The target is the bacterial Holliday junction branch migration complex subunit RuvA.

Target sequence: MIGRLRGNILEKQPPLVLLEANGVGYEVHMPMTCFYELPELGQEAIVFTHFVVREDAQLLYGFNDKQERALFRELIKVNGVGPKLALAILSGMSAQQFVTTVEREEITALVKLPAWAKRPPSAWWWK

Starting minibinder sequence: GREETRRRLQRQLDDIERDVEDLARRVRRGEDRRVLRRQWDVITERFEDAADEVFRADISDRDRRRLFREAFSRRGLALLLIARRLFDDDDD

All structures and binding effects described here are computed predictions, not experimental observations.

The first design makes the binder mutations A24G and F55Y. A24, in helix 1, has no steady target contact, while F55, in helix 2, rests against target P14, P15 and M32. Predicted binding is improved, and this becomes the working design. Y55 keeps the same partners and G24 makes none, so the contacts do not explain the gain or say which mutation supplies it.

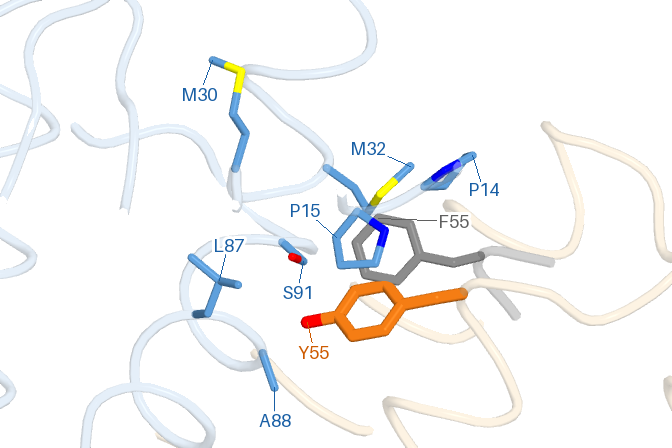
F55Y near target P14, P15 and M32, with the old side chain gray, the new one orange and target residues blue. Only one of the repeated predictions is pictured each time, with dashes for its possible hydrogen bonds; the text counts only contacts that most of the models share.

F68W and L81M both fall in helix 3, where F68 touches target M32 and S91, and L81 touches target L110. The design ranks lower and is set aside. Both replacements keep those partners, so any penalty from the larger ring or the more flexible methionine is not evident in the contacts.

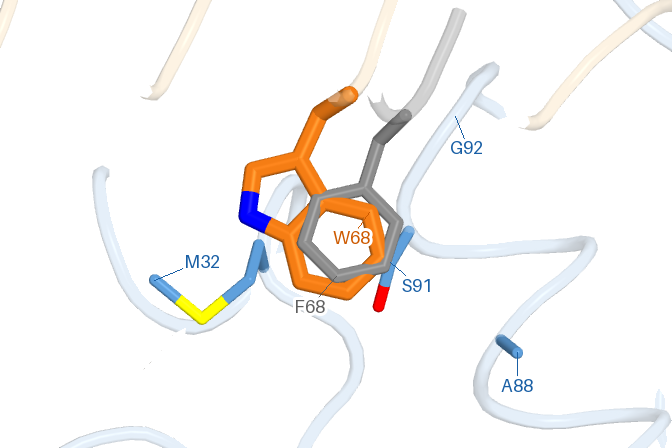
F68W beside target M32 and S91.

T44I changes a helix 2 residue lying against target L85, and Y55R replaces the ring on target P14, P15 and M32. The modelled interaction gets weaker. Both positions keep their neighbors, but binder W40 loses its hydrogen bond to target G80, and binder D52 its salt bridge with target K84. These indirect losses may outweigh new hydrogen bonds elsewhere.

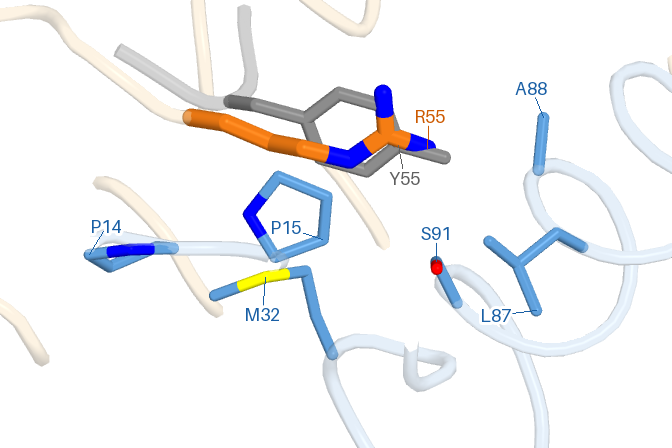
Y55R with target P14, P15 and M32.

R65I and L80Y alter helix 3, where R65 meets target Y36 and L80 nestles among target L75, V81, I89 and F98. Predicted binding is essentially unchanged, and neither is kept. The binder shifts, with I65 still on target Y36 and Y80 against target L75, V78, F98 and V102. This hydrophobic patch seems able to accommodate a ring.

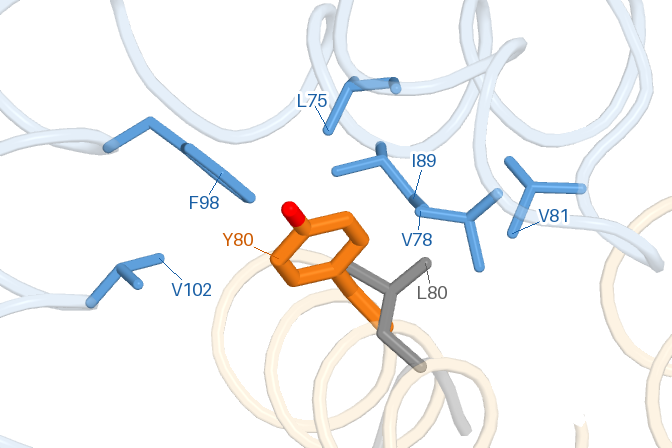
L80Y among target L75, V78, F98 and V102.

Y55I replaces the ring facing target P14, P15 and M32, while R64Y changes a helix 3 residue that grazes target Y36. The result is a predicted loss. I55 keeps its partners, and Y64 settles against target Y36 as binder R65 loses that contact. The new tyrosine may merely trade one contact for another, and branched isoleucine may fit the prolines less well.

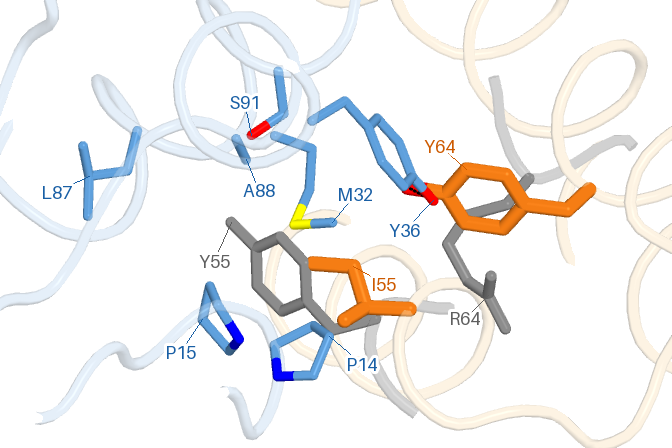
Y55I and R64Y with target P14, P15, M32 and Y36.

E4A changes a helix 1 residue with no lasting target contact, and L81W enlarges the leucine on target L110. The design ranks about level with the working design, which stays. W81 reaches target W126 as well as L110, but the added contact brings no evident benefit.

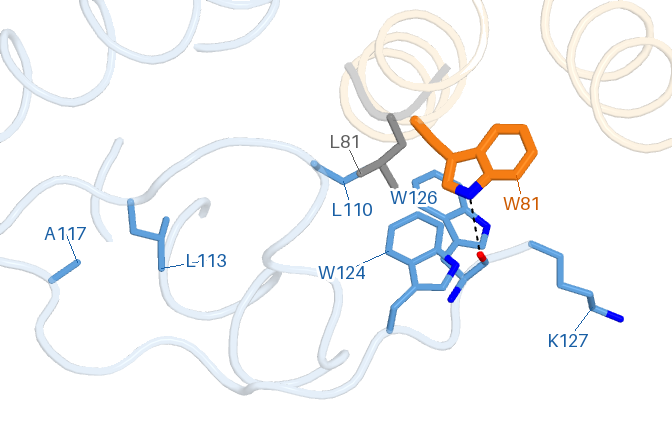
L81W near target L110 and W126.

L81W now comes with S73V, also in helix 3. In the working design, L81 touches target L110 and S73 only brushes target G92 and M93. The modelled interaction is about as strong as before, and neither mutation is adopted. The binder repositions, placing V73 against target G92, M93 and V111, and W81 against target W116, P120, P121 and W124. This looks like an alternative arrangement of similar quality.

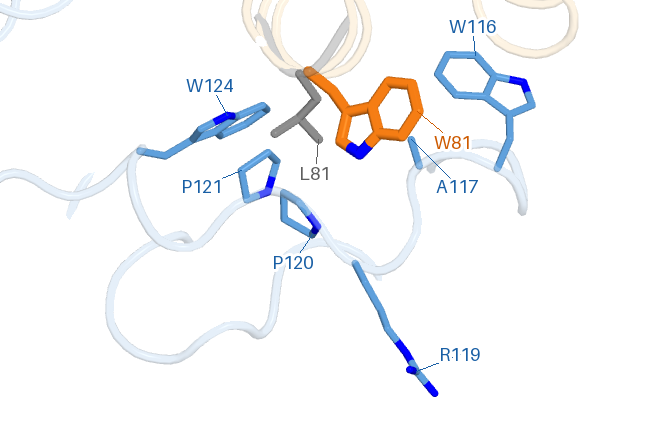
L81W near target W116, P120, P121 and W124, with the old binder overlaid on the new pose.

The next mutations are W40Y and D91H. W40, in helix 2, lies against target G80 and hydrogen-bonds to its backbone, whereas loop residue D91 has no steady partner. The pair is computed to be favorable and joins the working design. Y40 preserves both interactions, H91 makes no steady contact, and binder L80 moves onto target V78 and V111. A smaller ring that still donates a hydrogen bond may suit the target's glycine loop, though neither mutation is tested alone.

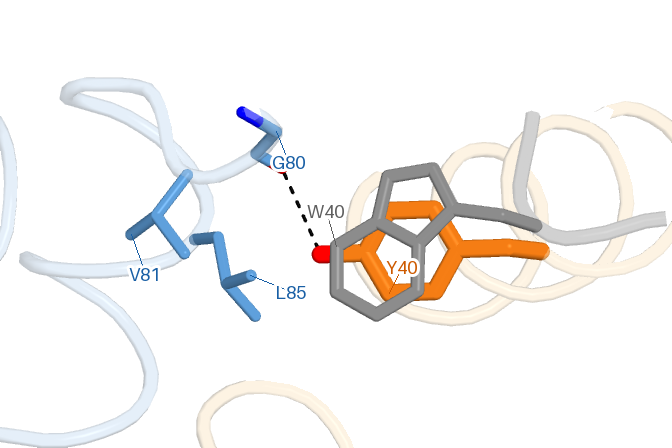
W40Y beside target G80, V81 and L85.

F47W enlarges a helix 2 ring on target L85, and F87N removes a helix 3 ring covering target N79 and G80. Predicted binding is reduced. W47 stays on target L85, while N87 hydrogen-bonds to target N79 but leaves G80. Polar groups must shed water to pair up, so the new bonds may not repay the lost aromatic contact.

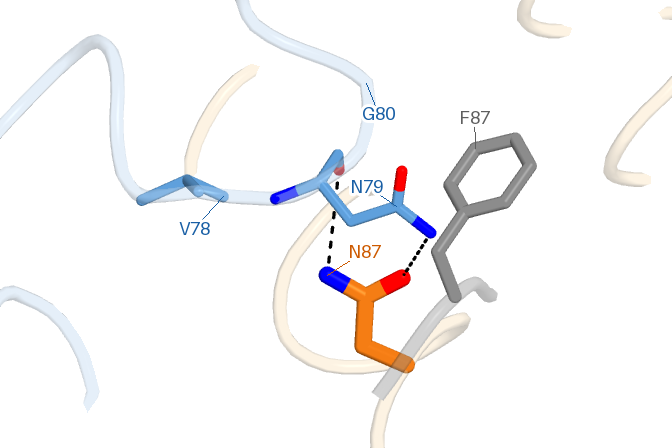
F87N with target V78, N79 and G80.

E48T shortens a helix 2 residue that touches target K84 and L85 and hydrogen-bonds to the latter's backbone. L80F enlarges the leucine on target V78 and V111. Together they are computed to be roughly neutral and are not retained. T48 loses the hydrogen bond, while F80 reaches target L75, V78, F98, V102 and W124. A loss and a gain may cancel, or both may be small.

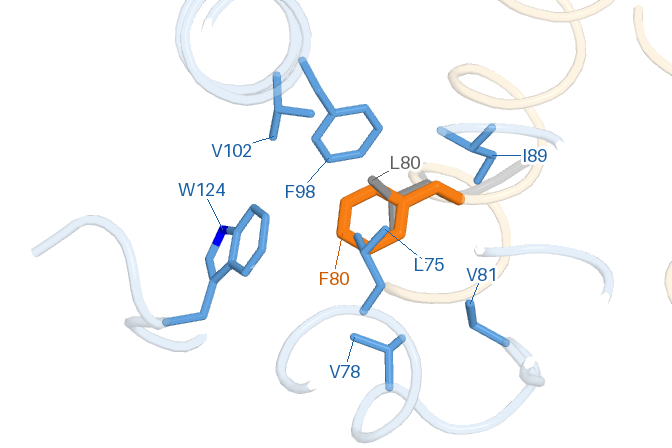
L80F among target L75, V78, F98, V102 and W124, with the old binder overlaid on the new pose.

E48K reverses the charge beside target K84 and L85, and S73M replaces a serine that now touches target G92 and M93 and hydrogen-bonds to the G92 backbone. The predicted loss is large. Both positions lose their backbone hydrogen bonds, and M73 retains only target M93. Placing a lysine against target K84 probably adds repulsion.

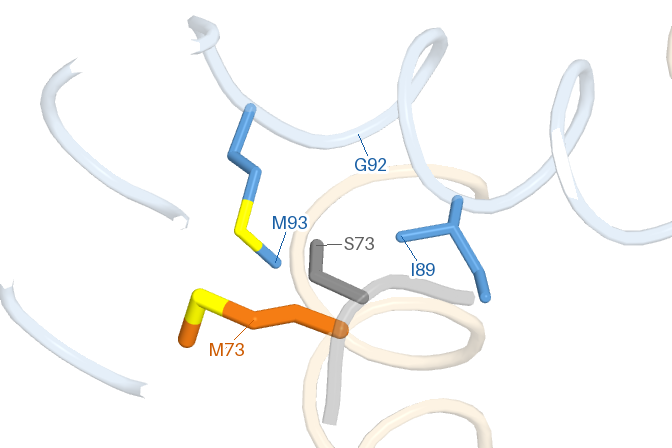
S73M near target I89, G92 and M93.

In helix 3, R74V replaces an arginine salt-bridged to target E105, and L81I reshapes the side chain on target L110. This design ranks lower. V74 has no steady partner, and I81 switches to target I107. The missing charge pair is a plausible cause, although the isoleucine may contribute.

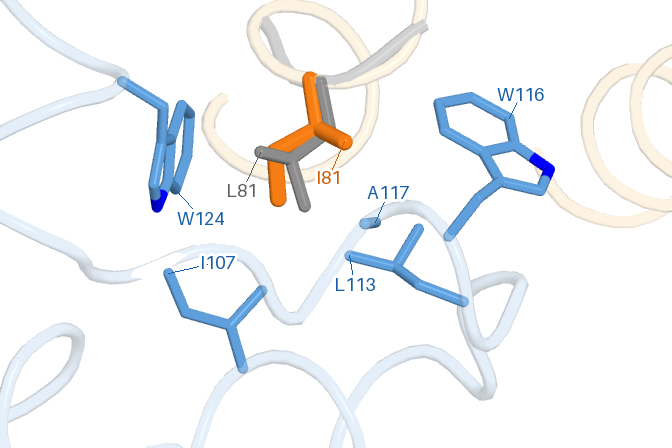
L81I near target I107, with the old binder overlaid on the new pose.

Y40P and F87L change two rings at the same target loop: Y40 hydrogen-bonds to target G80, and F87 covers target N79 and G80. The modelled interaction gets much weaker. Neither new residue holds a target contact, and the binder shifts. Proline cannot supply tyrosine's hydrogen bond and may distort helix 2, so this end of the interface probably loses its anchoring.

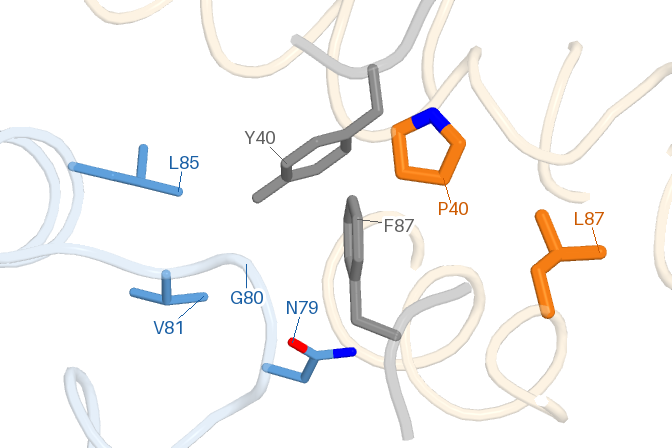
Y40P and F87L with target N79, G80, V81 and L85.

R64D and A83Q alter helix 3 residues with only glancing contacts, R64 to target M32 and Y36, and A83 to target V78, N79 and V81. Predicted binding is sharply reduced. Q83 hydrogen-bonds to the target N79 backbone, but D64 has no steady contact, the pose changes, and binder D61 and R65 leave target Y36. Glutamine's bulk may displace the helix, or aspartate may repel nearby binder D61.

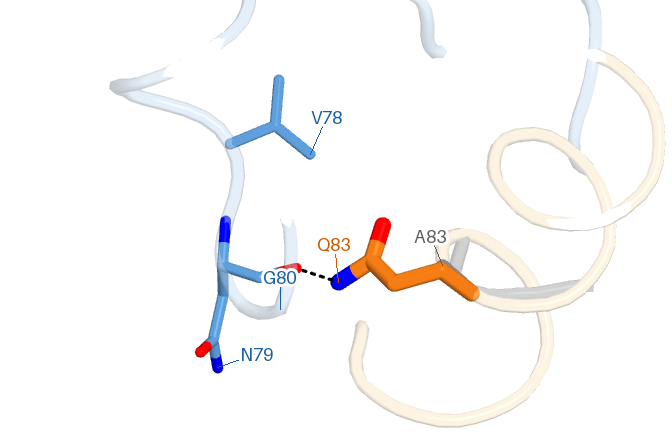
A83Q beside target V78, N79 and G80, with the old binder overlaid on the new pose.

Y55I returns, paired with L80N. Y55 sits on target P14, P15 and M32, and L80 on target V78 and V111. The combination is computed to be unfavorable. I55 keeps its neighbors, while N80 only skims the hydrophobic patch. A polar amide probably suits that surface poorly, but isoleucine, present in an earlier predicted loss, may share the blame.

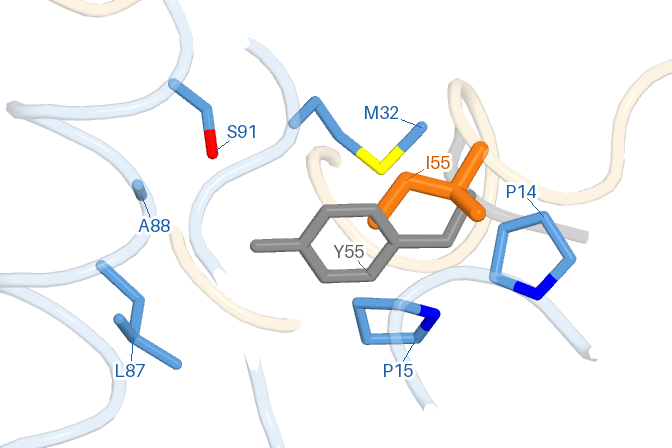
Y55I against target P14, P15 and M32.

D52F replaces the helix 2 aspartate paired with target K84, and Y55F removes the hydroxyl from the ring on target P14, P15 and M32. The design ranks below the working design. F52 touches target P15 and K84, and F55 adds target S91. Nonpolar contact may be a poor substitute for the salt bridge, though the hydroxyl's role cannot be separated out.

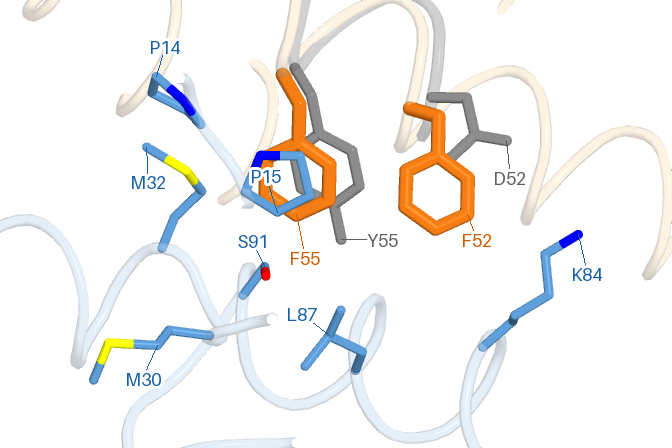
Y55F and D52F with target P14, P15, M32, K84 and S91.

E48Y and R84Y replace residues that hydrogen-bond to the target backbone, E48 at target L85 and R84, from helix 3, at target L110. A predicted loss follows. Y48 stays against target K84 and L85 without the bond, while Y84 bonds to the target K112 backbone instead. Binder D52 also loses its salt bridge, suggesting that disruption around target K84 is costly.

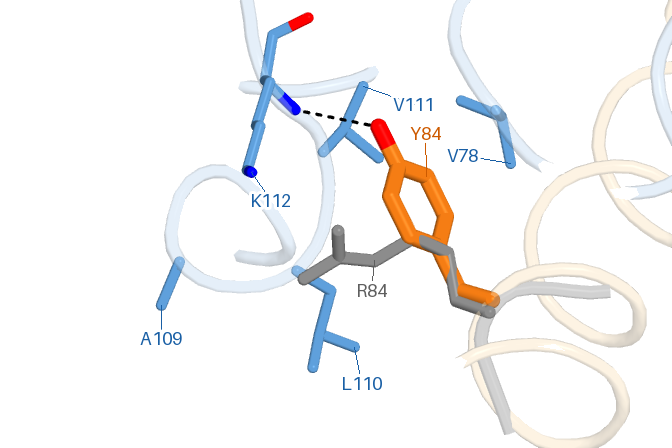
R84Y near target V78, L110, V111 and K112.

Y55E puts a charge where tyrosine meets target P14, P15 and M32, and F72V shrinks a helix 3 residue on target A88. Predicted binding is about the same, so the working design stands. E55 retains target P15 and M32, and V72 still reaches target A88. Neither ring appears indispensable, although new contacts with target V81 and I89 may compensate.

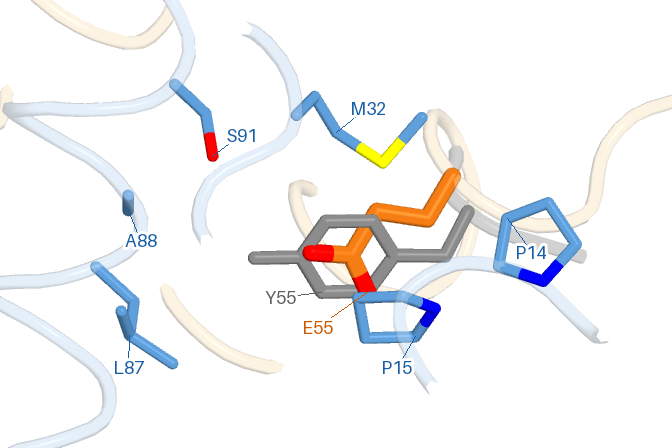
Y55E beside target P14, P15 and M32.

The best design carries A24G, W40Y, F55Y and D91H. It ranks far higher than the start, and its interface is predicted with confidence.

Final sequence: GREETRRRLQRQLDDIERDVEDLGRRVRRGEDRRVLRRQYDVITERFEDAADEVYRADISDRDRRRLFREAFSRRGLALLLIARRLFDDDHD

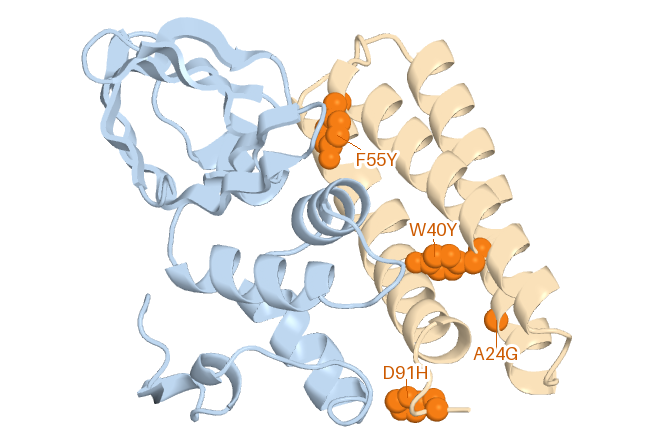
The final complex, with the target pale blue, the binder pale orange and side chains that differ from the start as orange spheres.

The predictions favor a binder that engages RuvA through helices 2 and 3, although paired mutations make each position's preference an inference. At the target's N79 and G80 loop, they favor a hydrogen-bonding ring, binder Y40, together with F87. Near target K84 and L85, they favor binder F47 and the acidic E48 and D52. Binder S73 and R84 supply backbone hydrogen bonds, and R74 complements target E105.

Binder L77, L80 and L81 cover the target's hydrophobic surface, where larger rings at 80 and 81 are tolerated without a predicted gain. Binder Y55 and F68 meet target M32, while binder D61 and R65 rest on target Y36. At binder position 55, tyrosine belongs to the best design and glutamate is tolerated, whereas designs with isoleucine or arginine rank lower.

The models argue against removing the rings at binder positions 40 and 87, placing positive charge at 48, giving up either salt bridge, putting a small polar residue at 80, or combining an acid at 64 with more bulk at 83. Extra contacts alone do not reliably improve predicted binding.